Side-chain swaps in an antibody against a Rhodobacterales thioredoxin-like protein

The binder, an antibody Fv, covers a surface of helices and loops where isoleucines and aromatic rings lie beside several glutamates. That surface belongs to a thioredoxin-like fold domain-containing protein from Rhodobacterales. Every structure and binding outcome here comes from computation, with nothing measured.

Target sequence: MRILLKSLTFFTLALFLSSNFLNAADKFNLIYVEQQGCIYCEIWDEELSAIYPKTDEGNFAPLVRVDISEYEEKIEFVNPVVFTPTFILTKNLREIARIEGYIGDDLFWGMLEVVLKRETNFDEDLIKVNE

Starting design: VH: DVQLQESGPSLVKPSQTLSLTCSVTGDSKKVTGASWIRKFPGNRLEYMGYVLRSGKTYYNPSLKSRISITRDTSKNQYYLDLNSVTTEDTATYYCANPFFEYWGQGTLVTVSA VL: DIVLTQSPATLSVTPGNSVSLSCRASQSVNKFLHWYQQKSHESPRLLIKYATILESGIPSRFRGRGRGTRFRLSINSVETEDFGMYFCQQMANNTITFGGGTKLEIK

Structure prediction before any mutation:
Amino acid sequence: MRILLKSLTFFTLALFLSSNFLNAADKFNLIYVEQQGCIYCEIWDEELSAIYPKTDEGNFAPLVRVDISEYEEKIEFVNPVVFTPTFILTKNLREIARIEGYIGDDLFWGMLEVVLKRETNFDEDLIKVNE
Amino acid sequence: DVQLQESGPSLVKPSQTLSLTCSVTGDSKKVTGASWIRKFPGNRLEYMGYVLRSGKTYYNPSLKSRISITRDTSKNQYYLDLNSVTTEDTATYYCANPFFEYWGQGTLVTVSA
Amino acid sequence: DIVLTQSPATLSVTPGNSVSLSCRASQSVNKFLHWYQQKSHESPRLLIKYATILESGIPSRFRGRGRGTRFRLSINSVETEDFGMYFCQQMANNTITFGGGTKLEIK
């Protein structure tokens, strides 16, 4: 019975697992920072806004729209947003990655997949994303 | 596989309206709008504006009093109208998708009496 | 308006040598700068997007650098097919503009 050695590692693992379990209900969002008159915001809206919520990526990280002139006090950005569109991947309302600008759907989806794979468990749970 | 092609007159008289058509063939659903760009003698490029399939437009402020860009989504065609042309509007006119990944071959339009 | 100034206006080079073309923006465009090649009697061809990302099908001898207001296009070991016009274009926020171009010609 390895209880004593494992009980110390269980306390550190329990604290680690409790921290991970508190993060097990992690909420991911894609914050779409836009402004009126933004040419490439209008093009993204035309091309992808109706599609995004129907994708695995969109179900995993639902879109939240924010005007660049209006701060969301609950969202922690790493740096100020100075261009639109800018897409901020958040975990529990904290920025973990960003995609600045939009120059076509192939680049958008490619960059989004890179940040999701690198920063989240999205790639490991693709089948489970649909519920 | 997307192809764009410009069509219209090669000669227009001063004060008339220059009207061009951009026809999209192939995988036309990948083309969500059209931009118009012109190249002057001397190799200067000027972005003129766009129209999206929704009908939303953007016009270069330098042209906004004279330009209209429209579309017919059922024909996969996009149209440029430039009013009150002068000889300074002589250029090769290109259409492209909004991100400039696909370009037409261009059409030379000469404005001359 | 954002003005893009390309230099030099003309660049003469012997094939096999390397060159660097400059594009300077009057205000920051971050990384939203793109490069095009246009050969005689052809349409413009996208080379580099987002200042540094090589478009599919473009030879690896082309390389883009820069951010903010200063950008460069490098061509290592220029080939005879590379001669022609090169344009930078910015797509930051509310404007789309082109630079005046650099003509790359045989020395």

Binder residues are marked VH or VL and numbered sequentially along each chain, without an antibody numbering scheme; unmarked residues are the target's. Each mutant is compared with the baseline, the best design so far.

1. What does VL V29K do in CDR-L1, where the valine only grazes F83? The mutant is predicted to bind worse and is dropped. It cannot be placed on the target with confidence, so contacts offer no explanation. A long, charged side chain may disturb the loop's shape.

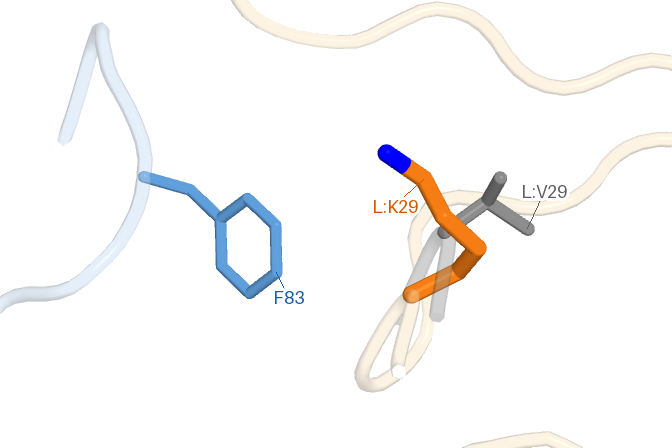
VL V29K is shown near F83, with the old side chain gray, the new one orange and target residues blue. Here and below, any dashes link polar atoms that lie close in one sampled model; the discussion ignores those that don't recur across predictions.

2. What follows from VH T32N in CDR-H1, where threonine rests against E47 and hydrogen-bonds to it? Predicted binding is essentially unchanged, and the baseline stays. Asparagine only brushes I43, E46 and E47. Contacts shift elsewhere too, with gains in CDR-L3 and losses in CDR-H2 that may cancel.

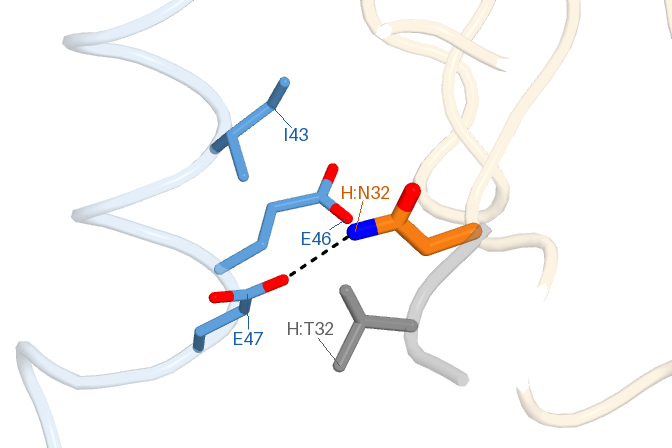
VH T32N is shown with I43, E46 and E47.

3. How does VH K56N fare in CDR-H2, where lysine lies against E42 and forms a salt bridge? Predicted affinity is lower, so the lysine stays. No reliable binding geometry emerges for the mutant. Short, neutral asparagine cannot supply the charge pairing, which is a likely cause.

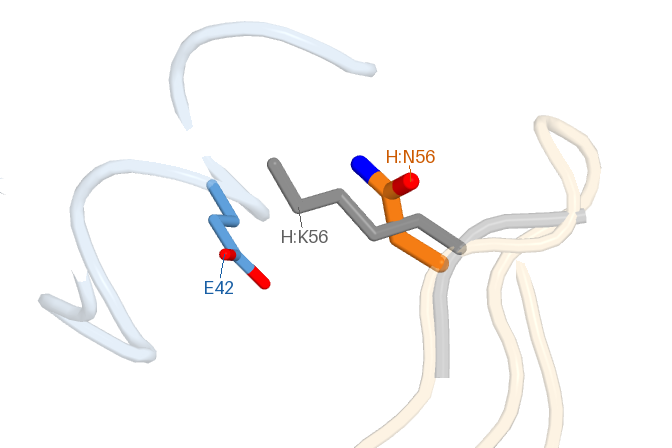
VH K56N is shown with E42.

4. What about VH K29S, at a CDR-H1 position with no consistent target contact? Predicted affinity is about the same, and the swap is set aside. Serine makes no lasting contact either, so this charge probably lies too far from the interface to matter.

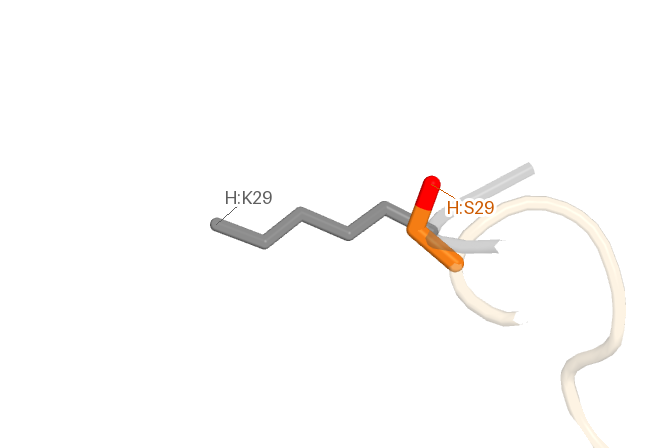
VH K29S is shown, with no target residue close enough to draw.

5. What happens with VH S54A in CDR-H2, where serine hydrogen-bonds to E46 through both backbone and side chain? Predicted binding is unchanged, and the baseline holds. Alanine keeps the backbone bond, while VL N94 gains contact with G37. The hydroxyl appears dispensable.

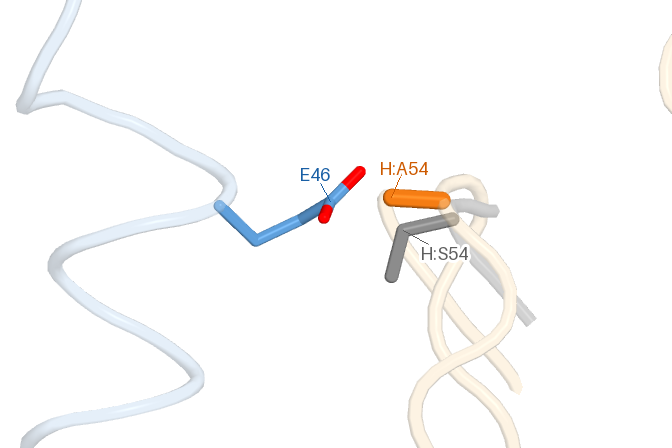
VH S54A is shown with E46.

6. How does VL M91I play out in CDR-L3, where methionine touches Y40 and I103? This mutant is predicted to bind better and becomes the baseline. Isoleucine keeps only Y40, but nearby VL N94 now meets G37 and hydrogen-bonds to the Q36 backbone. VH T32 loses its hold on E47, and VH Y50 its bond to E42. A shorter, stiffer side chain may let CDR-L3 settle closer to the target.

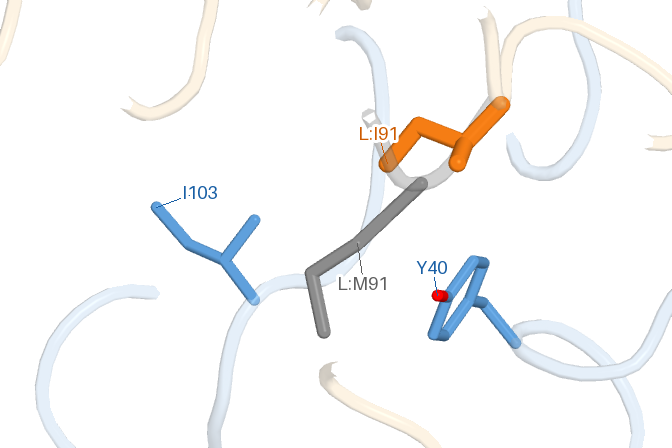
VL M91I is shown with Y40 and I103.

7. And VL I91W, replacing the isoleucine that now sits against Y40? Predicted binding is reduced, so isoleucine remains. Tryptophan reaches I39, Y40 and I43, yet VL N94 loses its bond to Q36. The large ring may push the loop out of position, so touching more residues need not help.

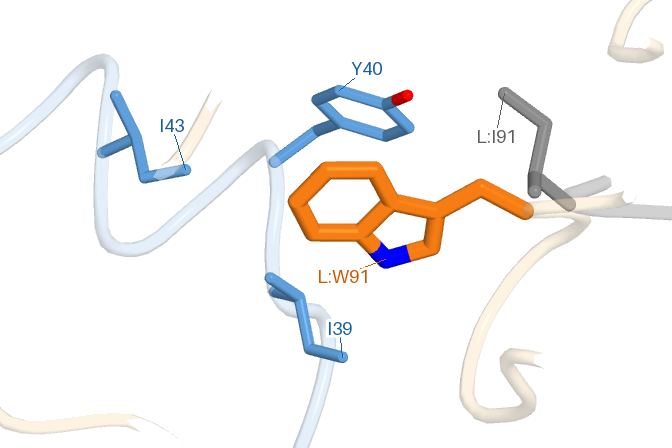
VL I91W is shown with I39, Y40 and I43.

8. What comes of VH Y50N in CDR-H2, where tyrosine leans on I39? Predicted affinity is higher, and the swap joins VL M91I in the baseline. Asparagine still touches I39, and VH Y58 regains contact there. VL N94 trades its earlier contacts for hydrogen bonds to the backbone of G37 and I39. Removing the ring plausibly gives the neighbors room to fit this stretch.

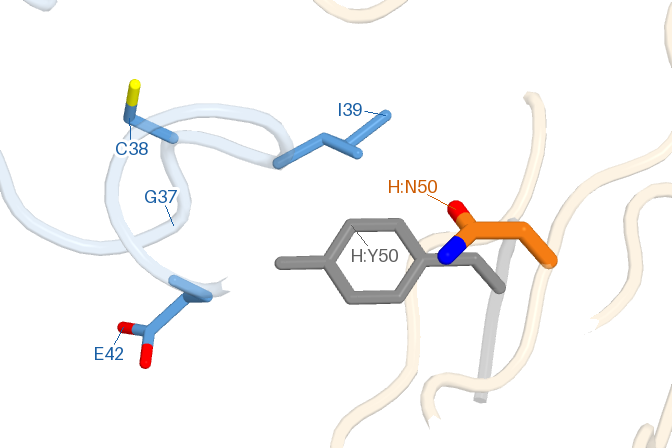
VH Y50N is shown with G37, C38, I39 and E42.

9. What is the effect of VL N30I in CDR-L1, where asparagine now touches F83 and hydrogen-bonds to E100? The mutant is predicted to bind worse and is discarded. Isoleucine retains the F83 contact but has no polar group to offer E100, which probably accounts for the decline.

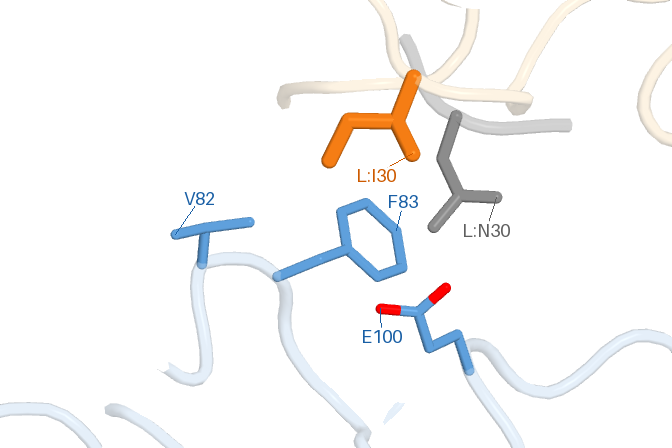
VL N30I is shown with V82, F83 and E100.

10. What does VH F100D do in CDR-H3, where phenylalanine makes only glancing contact with Y40? Predicted affinity is far lower, and phenylalanine stays. Aspartate finds no stable partner. The bond from the VH P98 backbone to Y40 disappears, as do those from VL N94 to G37 and I39, despite gains elsewhere. The ring may support the binding loops from within, and a negative charge may also be unwelcome near this acidic surface.

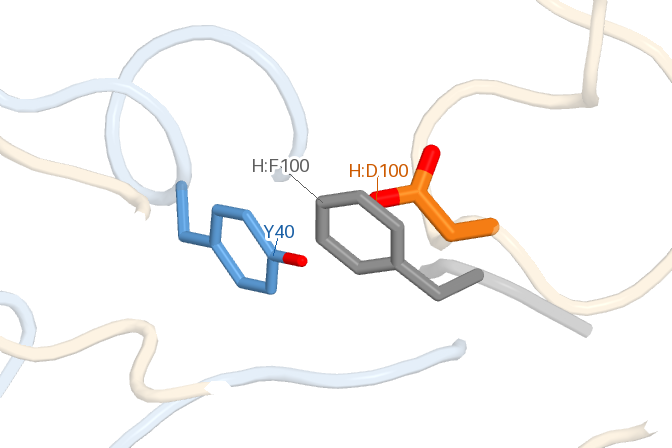
VH F100D is shown with Y40.

11. How about VH T32S, now that the threonine simply rests on E47? Predicted binding holds level, so the baseline stands. Serine barely reaches I43 and E47, while VL K31 picks up contact with E100. As with asparagine earlier, loosening this contact seems to cost little.

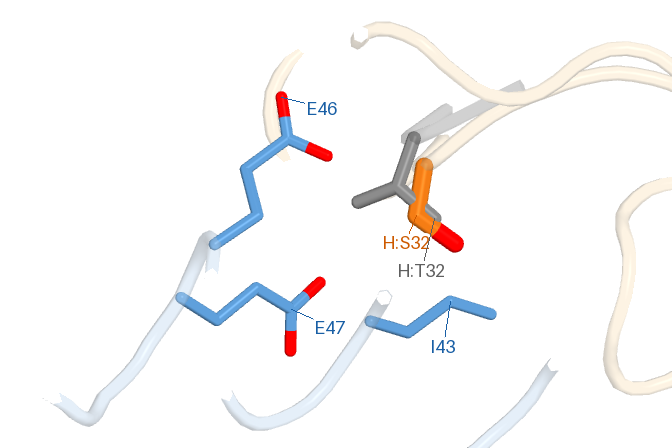
VH T32S is shown with I43, E46 and E47.

12. What happens with VH F99L in CDR-H3, where the ring sits among Y40, I43, Y102 and I103? Predicted affinity is much the same, and the swap is not kept. Leucine preserves all these contacts except Y102, with mixed gains and losses elsewhere. An aliphatic side chain apparently fills the space about as well.

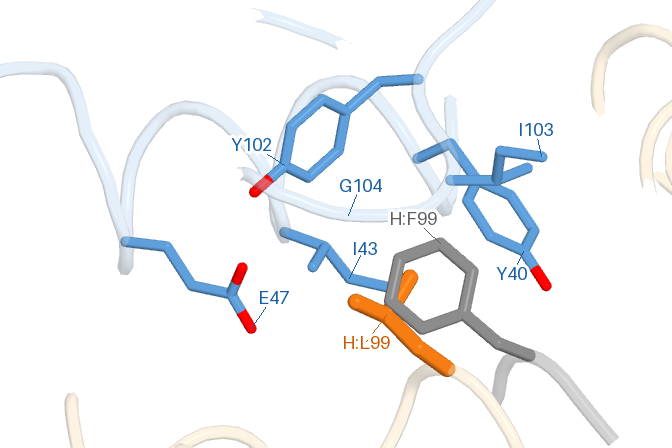
VH F99L is shown with Y40, I43, E47, Y102 and I103.

13. How does VL Y50F fare in CDR-L2, where tyrosine lies against I103? Predicted binding is unchanged, and tyrosine is retained. Phenylalanine touches G101 and I103, and VL K49 also meets I103. In this baseline, the ring seems sufficient without its hydroxyl.

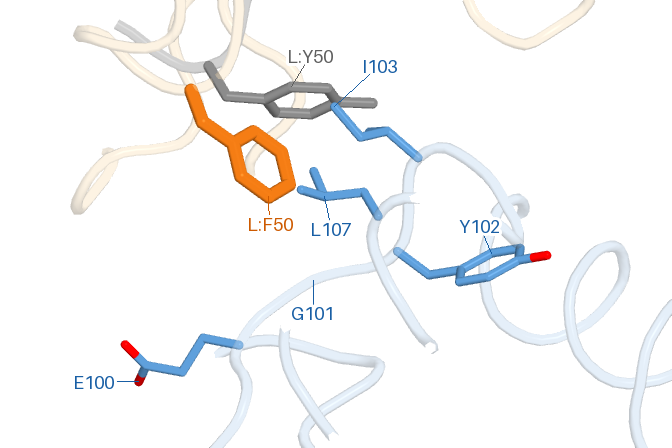
VL Y50F is shown with E100, G101, Y102, I103 and L107.

14. What follows from VH F99H, again replacing the ring that touches Y40, I43, Y102 and I103? The mutant is predicted to bind far better and becomes the baseline. Histidine gives up I43, keeps the other contacts and hydrogen-bonds to E47. VH T32 also bonds to E47, and VL Y50 reaches M111 and bonds to the E100 backbone, though VL N94 loses its bonds to G37 and I39. Histidine probably suits this spot because it offers both a flat ring and a hydrogen-bond donor, which neither phenylalanine nor leucine does.

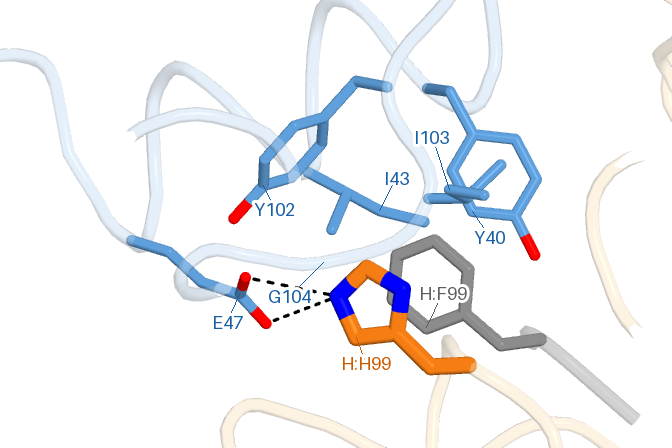
VH F99H is shown with Y40, I43, E47, Y102 and I103.

The best design carries VL M91I, VH Y50N and VH F99H. Its interface is modelled with confidence, and its predicted affinity is far higher than that of the starting design.

Final design: VH: DVQLQESGPSLVKPSQTLSLTCSVTGDSKKVTGASWIRKFPGNRLEYMGNVLRSGKTYYNPSLKSRISITRDTSKNQYYLDLNSVTTEDTATYYCANPHFEYWGQGTLVTVSA VL: DIVLTQSPATLSVTPGNSVSLSCRASQSVNKFLHWYQQKSHESPRLLIKYATILESGIPSRFRGRGRGTRFRLSINSVETEDFGMYFCQQIANNTITFGGGTKLEIK

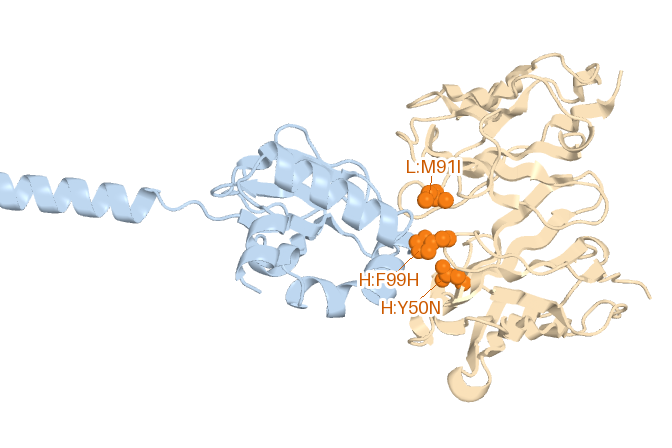
The whole final complex is shown with the target pale blue, the binder pale orange and side chains that differ from the start as orange spheres.

Against this target, the predictions favor covering the nonpolar patch at I39, Y40, I43, F83 and I103 while giving the surrounding glutamates polar partners. That means histidine at VH 99 for both the patch and E47, lysine at VH 56 for E42, and a hydrogen-bonding residue such as asparagine at VL 30 for E100. Modest size is favored near I39 and Y40, with asparagine at VH 50 and isoleucine at VL 91, apparently leaving CDR-L3 room to meet the target's backbone.

VH 29, VH 32, VH 54 and VL 50 tolerate the swaps tried, although the VL Y50 hydroxyl is untested in the final design. The predictions argue against tryptophan at VL 91 and against removing the partners of E42 and E100. They also disfavor putting a charge in place of VL V29 or, above all, VH F100, even though both hardly touch the target.